The target is a DUF1292 domain-containing protein from Eubacteriales, and the sequence shown may be one domain of it.

Target sequence: MLEIKTSSGFEIEINEQVLDNMELIDALSELEDNEFAISKVTLLVLGKEGKKRLYDHLRREDGTVPVQKVADEIGEIFTSQTGEAGKN

The binder is a nanobody, a single antibody domain that reaches its target mainly through three loops, CDR1 to CDR3.

Starting binder sequence: DVQLVESGGGLVQAGGSLGLSCAASGTIAVNLEAGWYRQAPGKQREMVATSSIFSPPQYADSAKGRFTISRDNAKNTVYLQMNSLKPEDTAVYYCNYAVLLSSGTLGEYWGQGTQVTVSS

The predicted pose of the binder on its target:
Amino acid sequence: MLEIKTSSGFEIEINEQVLDNMELIDALSELEDNEFAISKVTLLVLGKEGKKRLYDHLRREDGTVPVQKVADEIGEIFTSQTGEAGKN
Amino acid sequence: DVQLVESGGGLVQAGGSLGLSCAASGTIAVNLEAGWYRQAPGKQREMVATSSIFSPPQYADSAKGRFTISRDNAKNTVYLQMNSLKPEDTAVYYCNYAVLLSSGTLGEYWGQGTQVTVSS
Repeated sequence: MLEIKTSSGFEIEINEQVLDNMELIDALSELEDNEFAISKVTLLVLGKEGKKRLYDHLRREDGTVPVQKVADEIGEIFTSQTGEAGKN
Repeated sequence: DVQLVESGGGLVQAGGSLGLSCAASGTIAVNLEAGWYRQAPGKQREMVATSSIFSPPQYADSAKGRFTISRDNAKNTVYLQMNSLKPEDTAVYYCNYAVLLSSGTLGEYWGQGTQVTVSS
């Protein structure tokens, strides 16, 4: 289990086994050419409940969820788990 | 396992240009984020530029408008084009990859560095 706490304050636990998934690899590979693949990546990593919690965390006053904020948050989740230390 | 090799460094006069390359050997399923970092003698390593599949490129203030990060996924290679070079850009430049391996393992890798020297 990975305990995630992002800089925006989003908290979630993720089973590491979700990363061993060819559909996730496919979705990540698509993402560079299709930013809307972030929806698939989010679902595959966080599950339905986790995706809903993330969207609610990032939701604006007008009810919309910014695409780039979701992508930034998912990116932070991945890079925080690579053992990356001290980006200055 | 993954190994990164930087190339393209050298000596250049102020105002000149250099293109750096960082090639990965080994099997990467996804290159999630690649970055260029630099370290001058007696200083801490600092971020210069990053390229991520999740966000637009990011640049240090000292690099904005002069440096451009790009990638070629078919070659597992990341580039840094450096224009309008200044003596203050003199440093060893390192590339860094954050990757998802086909095994489902997340990894971080660093190159050995390439020297960039900008003479006045």

Numbering runs sequentially along each chain. Every structure and every binding effect described here is computed; none has been measured.

The site is a largely helical face of the target. Its greasy part includes Leu19, Ile25, Leu28, Leu31, Ile38, Ile74 and Phe78. Around this lie polar or charged residues such as Glu32, Gln68, Thr79 and Thr82, and the chain after Thr82 carries Glu84 and Lys87. In the starting model, binder Phe54 and Ile53 (CDR2) and Leu106 (CDR3) cover much of the greasy surface, while framework Arg71 forms a salt bridge with target Glu32.

Each trial applies its changes to the working design, the best found so far. All edits are to the binder.

## Trial 1: F54Y + S103V + G104K

Position 54 is in CDR2; 103 and 104 are in CDR3. Do these three changes together help or hurt?

Result: The variant ranks far lower, and the working design stays as it is. Phe54 packs against target Leu28, Leu31, Ile38, Ile74, Gly75 and Phe78, and its backbone hydrogen-bonds to Gln68. Ser103 and Gly104 make only slight contacts, near Asp20. The variant has no reliable modelled placement. Tyrosine's added polar hydroxyl may suit the greasy surroundings poorly, but the trial cannot separate the three changes.

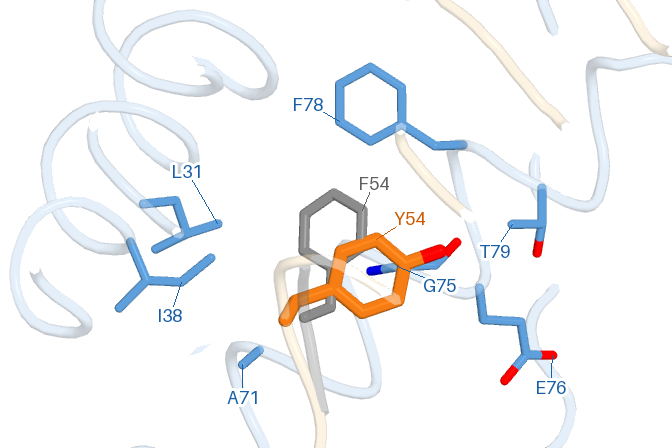
Close-up of F54Y laid onto the earlier design's pose, old side chain gray and new one orange, with target Leu31, Ile38, Ala71, Gly75, Glu76, Phe78 and Thr79 in blue. These views use one predicted model apiece and draw its polar contacts as dashes; the text counts only contacts that most of the models share.

## Trial 2: F54V

Can a smaller greasy side chain replace Phe54 in CDR2?

Result: No; predicted binding is far weaker, and the working design is kept. Phe54 has the same broad contacts as before, centred on target Leu28, Leu31, Ile38, Ile74 and Phe78. With valine, the model no longer settles on a trustworthy pose. Valine is still hydrophobic, so the likely problem is lost size and the lost aromatic ring. Because this is a single change, the drop belongs to it.

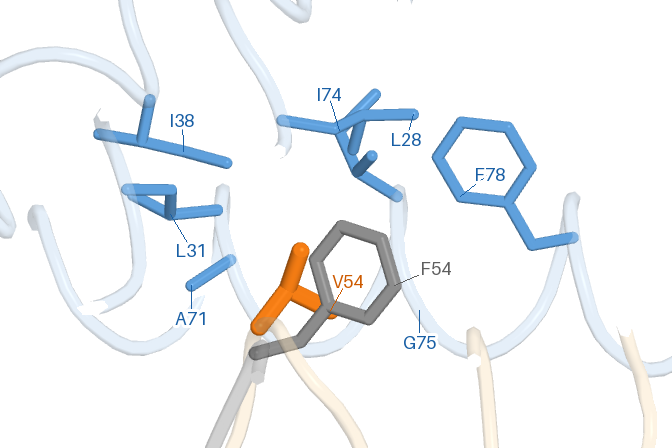
Close-up of F54V with target Leu28, Leu31, Ile38, Ala71, Ile74, Gly75 and Phe78.

## Trial 3: E33F + I53D + P56D

One change in CDR1 swaps an acid for an aromatic ring, and two in CDR2 introduce acids. What does the set do?

Result: It is predicted to diminish binding greatly, so none of it is carried forward. Glu33 packs on target Thr79, Ile53 on Leu28, Leu31 and Glu32, and Pro56 lightly meets Gln68. No dependable arrangement survives in the variant. Asp53 would put a negative charge near target Glu32 and two leucines, a plausible source of trouble, though the three effects remain entangled.

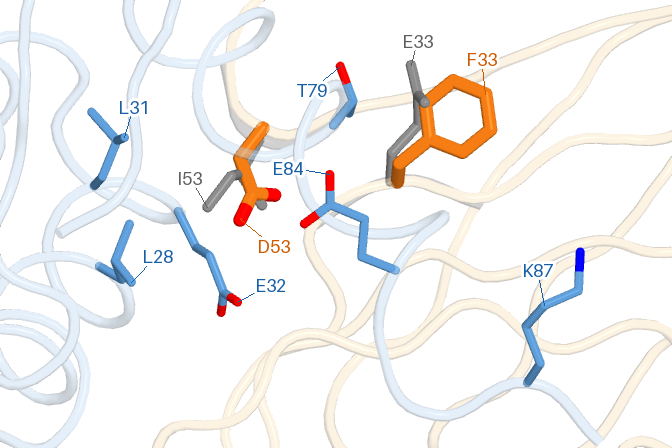
Close-up of I53D and E33F with target Leu28, Leu31, Glu32, Thr79, Glu84 and Lys87.

## Trial 4: V30L

Does a slightly larger greasy residue in CDR1 improve the fit?

Result: The modelled interaction gets weaker, and Val30 stays. Valine packs on target Leu28; leucine keeps that contact and adds Ser29. Binder Leu100 also gains Ile25. Against this, three binder neighbours each lose a contact: Ala29 with Ile25, Leu32 with Leu28, and Phe54 with Ile38. The extra bulk probably disturbs the surrounding packing more than it adds.

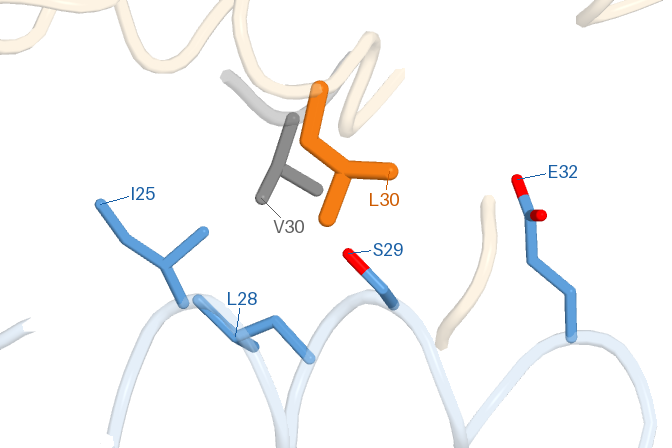
Close-up of V30L with target Ile25, Leu28, Ser29 and Glu32.

## Trial 5: S102N

What follows from a larger polar side chain at position 102 in CDR3?

Result: Predicted binding is about the same, and the working design does not change. Ser102 only grazes target Ile25, and Asn102 has no lasting contact with the target. Since so little was there to lose, a near-neutral outcome is reasonable.

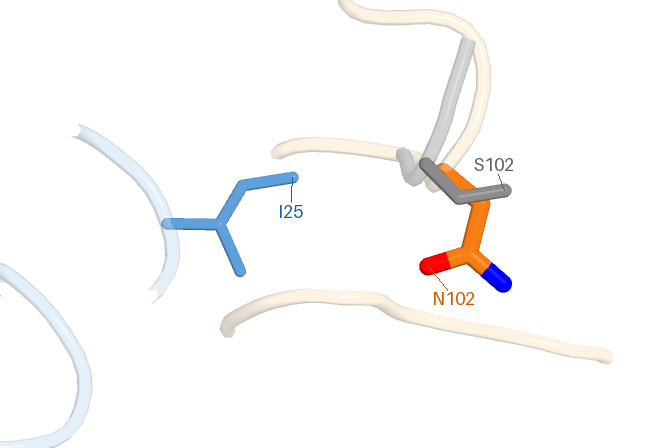
Close-up of S102N with target Ile25.

## Trial 6: G104H

Glycine 104, in CDR3, has no side chain. Does histidine make use of the space?

Result: The variant ranks about level with the working design, which is retained. Gly104 lightly meets target Leu19 and Asp20. His104 packs more firmly on Asp20, but its listed contacts no longer include Leu19. The gain and the loss may roughly cancel.

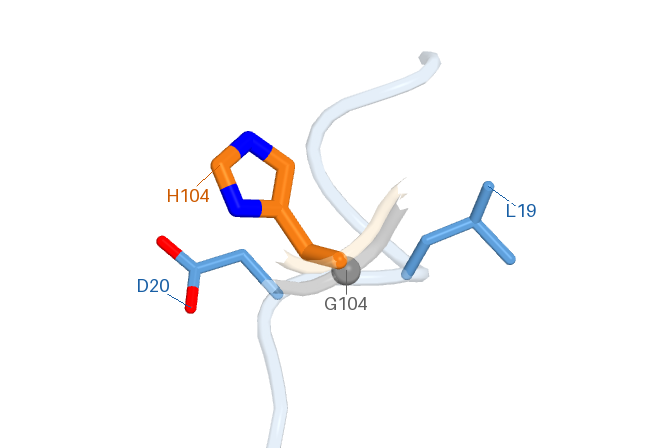
Close-up of G104H with target Leu19 and Asp20.

## Trial 7: F54V + L100W + G104H

Here F54V returns with two CDR3 changes, one of them to a large aromatic. Can the partners alter its effect?

Result: The set ranks far lower, and the working design stands. Phe54's wide greasy contacts are at stake again, along with light ones from Leu100 to target Leu19, Ile25 and Leu28, and from Gly104 to Leu19 and Asp20. The model finds no convincing pose. F54V alone already causes a large drop and G104H alone is neutral, so losing the phenylalanine is probably enough to explain this. L100W cannot be judged here.

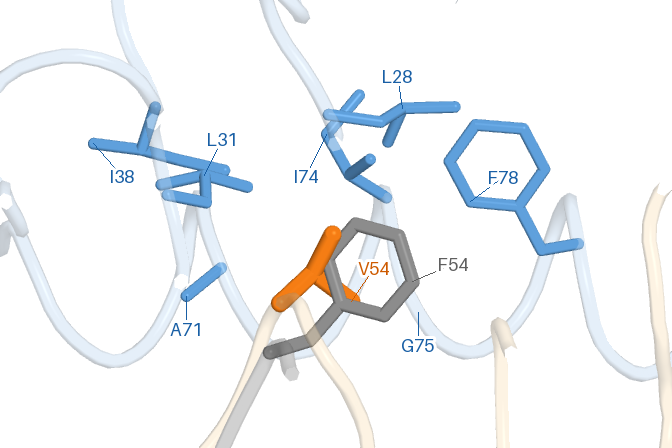
Close-up of F54V with target Leu28, Leu31, Ile38, Ala71, Ile74, Gly75 and Phe78.

## Trial 8: F54R + A98T + G104S

This trial puts a positive charge at position 54 and small polar residues at 98 and 104 in CDR3. Is it better or worse?

Result: Predicted binding is far weaker, and all three changes are dropped. Phe54 sits among target leucines, isoleucines and Phe78; Ala98 packs on Thr82; Gly104 lies lightly by Leu19 and Asp20. The variant's placement cannot be trusted. A charged arginine is a poor match for Phe54's greasy neighbours, which may be the main fault, but A98T and G104S are untested separately at this point.

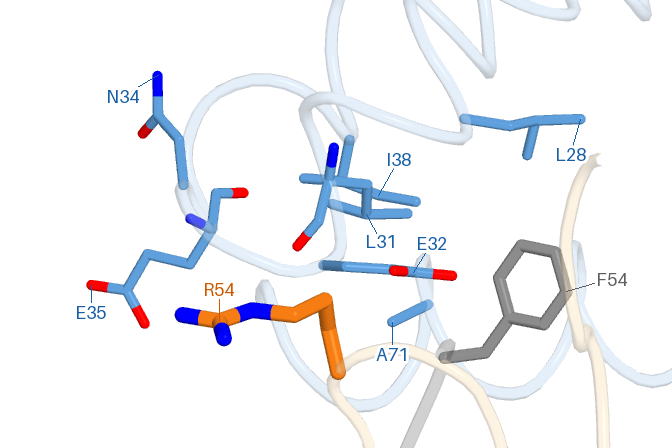
Close-up of F54R with target Leu28, Leu31, Glu32, Asn34, Glu35, Ile38 and Ala71.

## Trial 9: E108I

Position 108 is near the end of CDR3. Is a greasy side chain preferable to an acid?

Result: No; the change is predicted to diminish binding, and Glu108 remains. Glutamate packs on target Thr82 and Glu84, whereas isoleucine packs on Thr82 and Gly83. Isoleucine gives up a charge without finding a clearly greasy partner, which may account for the loss.

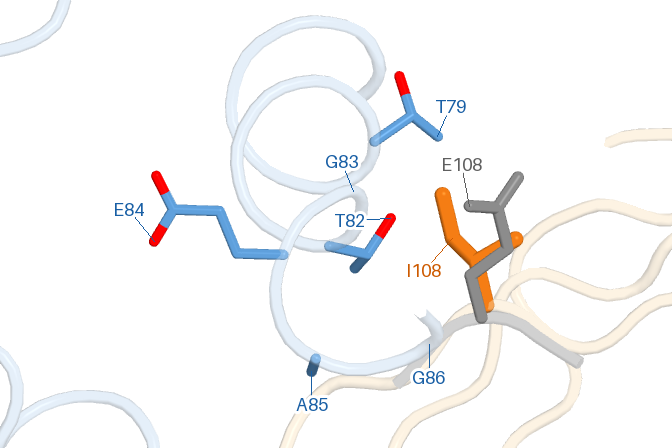
Close-up of E108I with target Thr79, Thr82, Gly83, Glu84, Ala85 and Gly86.

## Trial 10: F54K + S55T + S102G

Two neighbouring CDR2 residues change together with one in CDR3. How does the combination fare?

Result: The modelled interaction gets much weaker, and nothing is carried forward. Phe54 again loses its well-defined greasy setting and its backbone hydrogen bond to target Gln68. Ser55 touches Gln68 and Asp72 only lightly, and Ser102 scarcely meets Ile25. No firm pose emerges for the variant. Lysine's charge probably fits poorly where phenylalanine packs, though the trial does not isolate it.

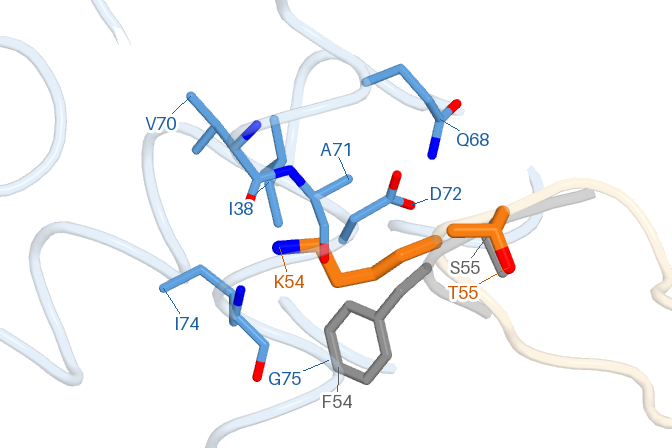
Close-up of F54K and S55T laid onto the earlier design's pose, with target Ile38, Gln68, Val70, Ala71, Asp72, Ile74 and Gly75.

## Trial 11: L106N

Leu106 is in CDR3. Can a polar side chain of similar size take over?

Result: The variant ranks lower, and leucine is kept. Leu106 packs on target Leu19, Phe78, Gln81 and Thr82. Asn106 packs only on Gln81, while its side chain hydrogen-bonds to the backbone of Phe78. That new bond apparently does not repay the lost greasy packing.

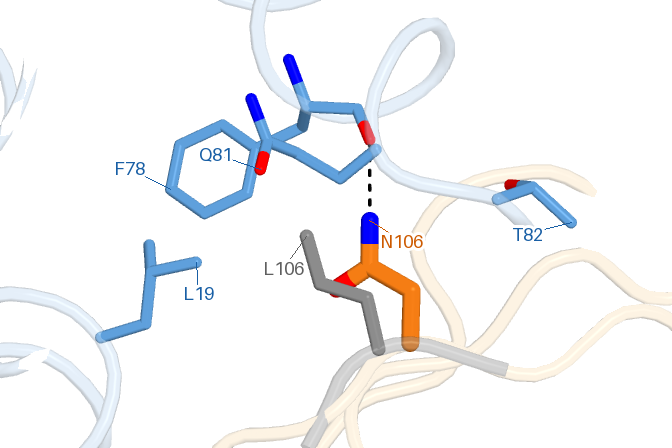
Close-up of L106N with target Leu19, Phe78, Gln81 and Thr82.

## Trial 12: I53N

What happens when the greasy residue at CDR2 position 53 becomes polar but uncharged?

Result: Predicted binding drops sharply, so Ile53 stays. Isoleucine packs on target Leu28, Leu31 and Glu32; with asparagine, the modelled complex loses its definition. A polar side chain is probably a poor substitute beside the two leucines. This change is tested alone, so the loss is its own.

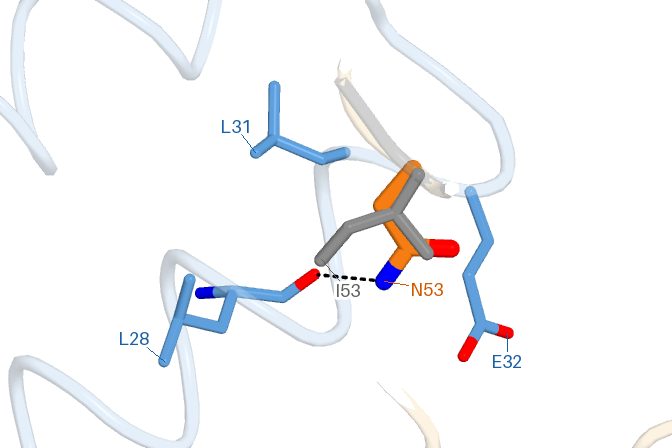
Close-up of I53N with target Leu28, Leu31 and Glu32.

## Trial 13: G104S

Serine gives CDR3 position 104 a small polar side chain. Does it help on its own?

Result: Yes; predicted binding is stronger, and G104S joins the working design. Glycine's light contacts with target Leu19 and Asp20 give way to packing on Asp20 and a hydrogen bond with it. A small polar group seems to suit this acidic neighbour. The result also suggests that G104S alone was not what sank Trial 8.

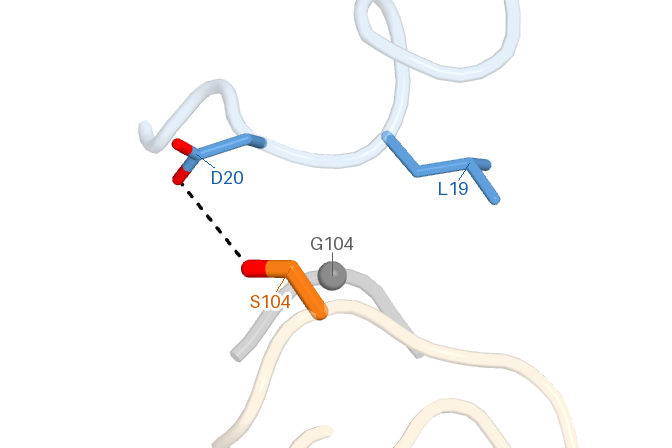
Close-up of G104S with target Leu19 and Asp20.

## Trial 14: A29I + F54L + G107N

These changes fall in CDR1, CDR2 and CDR3, with another greasy option at 54. Do they improve the working design?

Result: They are predicted to diminish binding greatly, and the working design is unchanged. Ala29 lightly touches target Ile25, Gly107 lightly touches Thr82, and Phe54 keeps its broad greasy packing until the change. Afterwards, the pose is unreliable. Leucine lacks phenylalanine's aromatic ring, which may matter, but the blame cannot be divided among the three.

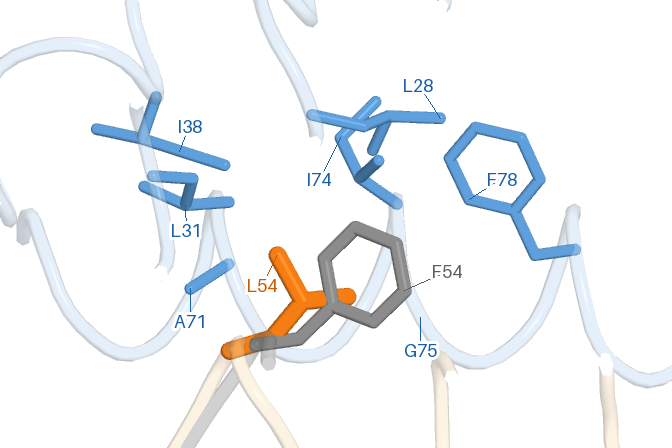
Close-up of F54L with target Leu28, Leu31, Ile38, Ala71, Ile74, Gly75 and Phe78.

## Trial 15: G107T

Does a side chain at CDR3 position 107 add anything?

Result: The modelled interaction gets weaker, and Gly107 stays. Thr107 touches target Thr82 as lightly as glycine does. Elsewhere, the side chain of binder Ser104 gains a hydrogen bond to the backbone of target Leu19, while Leu106 loses its packing on Thr82. These mixed shifts do not clearly explain the decline.

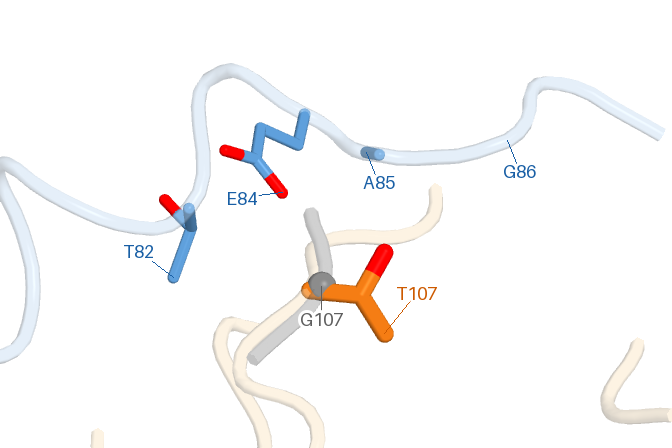
Close-up of G107T with target Thr82, Glu84, Ala85 and Gly86.

## Trial 16: A98D + G107T + E108D

G107T returns with two more CDR3 changes: a new acid at 98 and a shorter acid at 108. What is the net effect?

Result: The set ranks higher, and all three changes enter the working design. Ala98 only brushes target Thr79 and Thr82. Asp98 packs on both, hydrogen-bonds to Thr82 and forms a salt bridge with Lys87. Binder Tyr37 and Asn96 also gain contacts with Lys87, the latter including a hydrogen bond. Asp108's contacts are light, and Thr107's are unchanged. The opposite charges of Asp98 and Lys87 may contribute, but the gain belongs to the set.

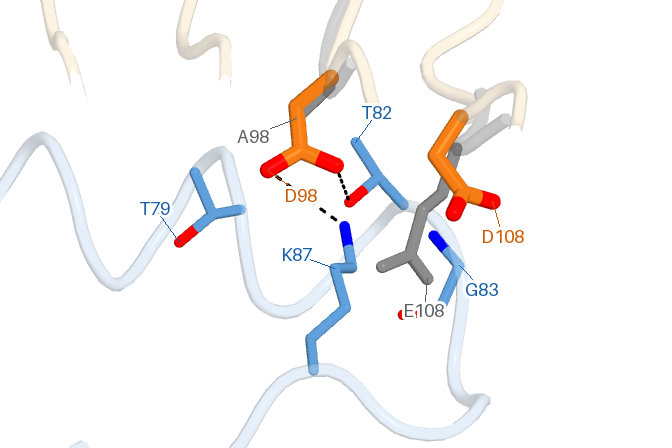
Close-up of E108D and A98D with target Thr79, Thr82, Gly83 and Lys87.

## Trial 17: E33R

This CDR1 change reverses a side chain's charge. Does the interface accept it?

Result: It does; the change is predicted to boost binding, and Arg33 is carried forward. Both glutamate and arginine pack on target Thr79. Arginine also lies near Lys87, which has the same charge and would ordinarily repel it. The listed contacts therefore do not explain the improvement.

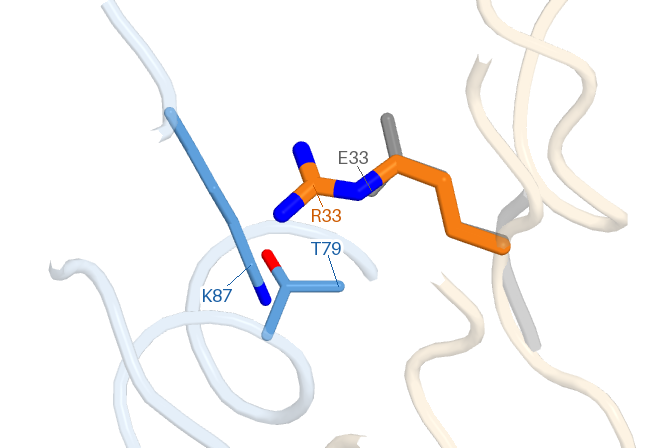
Close-up of E33R with target Thr79 and Lys87.

## Trial 18: R33L + D98I + D108E

Two charged residues become greasy, and one acid becomes longer. Can the working design absorb this?

Result: The variant ranks far lower, so Arg33, Asp98 and Asp108 remain. Leu33 still packs on target Thr79, and Ile98 on Thr79 and Thr82. However, both aspartates lose their salt bridges with Lys87, and Asp98 its hydrogen bond to Thr82. Glu108 packs on Thr82 and Ala85, with a backbone bond to Gly86. Further away, binder Arg71 loses its salt bridge with Glu32. Lost charge pairing probably matters, though no single change can be blamed.

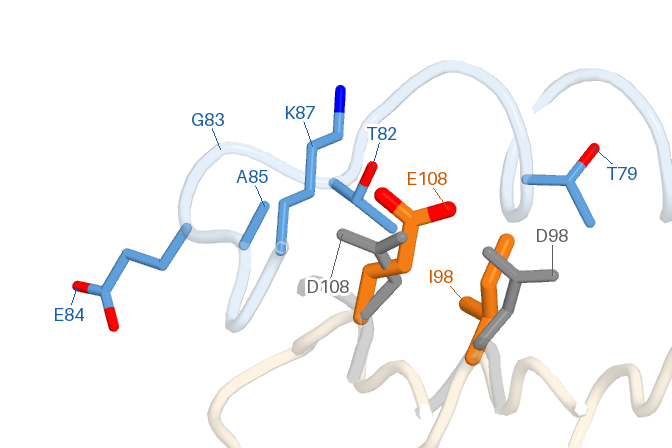
Close-up of D108E and D98I with target Thr79, Thr82, Gly83, Glu84, Ala85 and Lys87.

## Trial 19: L100N

Is a polar residue tolerated at CDR3 position 100?

Result: No; predicted binding is far weaker, and Leu100 stays. Leucine lightly touches target Ile25 and Leu28, and the asparagine variant has no reliable pose. Swapping a greasy side chain for a polar one beside greasy neighbours may hurt, but such light contacts do not explain so large a drop.

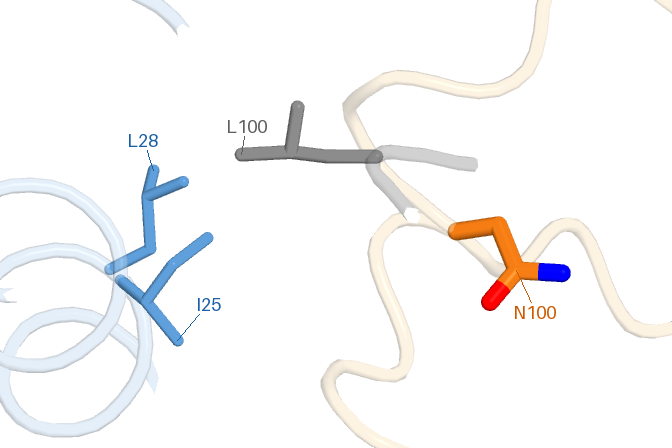
Close-up of L100N with target Ile25 and Leu28.

## The final design

The overall best is the working design after Trial 17, carrying E33R + A98D + G104S + G107T + E108D. It ranks far higher than the starting binder.

Final binder sequence: DVQLVESGGGLVQAGGSLGLSCAASGTIAVNLRAGWYRQAPGKQREMVATSSIFSPPQYADSAKGRFTISRDNAKNTVYLQMNSLKPEDTAVYYCNYDVLLSSSTLTDYWGQGTQVTVSS

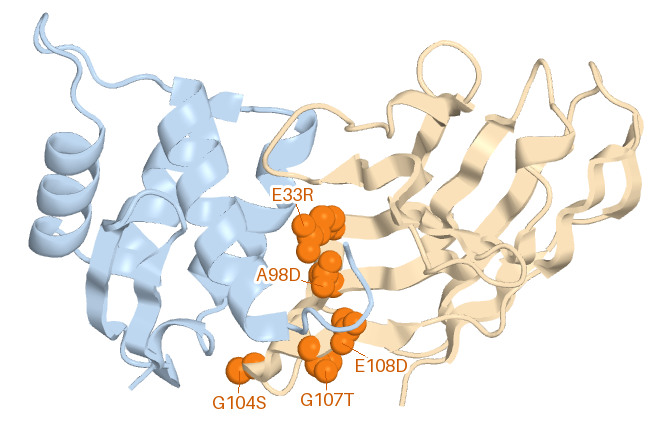
The whole final complex, target pale blue and binder pale orange, with the side chains that differ from the start as orange spheres.

## What this target wants from a binder

The predictions favor a greasy core. Phenylalanine at 54 is the clearest requirement: valine alone fails badly, and tyrosine, leucine, arginine and lysine all appear in failed sets. Keep isoleucine at 53 and leucine at 100, where asparagine alone is very costly, and leucine at 106, where it costs less. Valine at 30 is preferred over leucine, so more bulk is not always better.

Around that core, polarity and charge should match the neighbours. Serine at 104 suits target Asp20, while histidine there is neutral. Near Lys87, the predictions favor aspartate at 98 and 108, though these were tested only within sets; isoleucine at 108 is unfavorable by itself. Arginine at 33 helps for reasons the contacts leave open.

Position 107 needs caution: threonine hurts alone yet is present in the best design, and reverting it there is untested. Position 102 tolerates asparagine. Above all, avoid polar or charged replacements in the greasy core.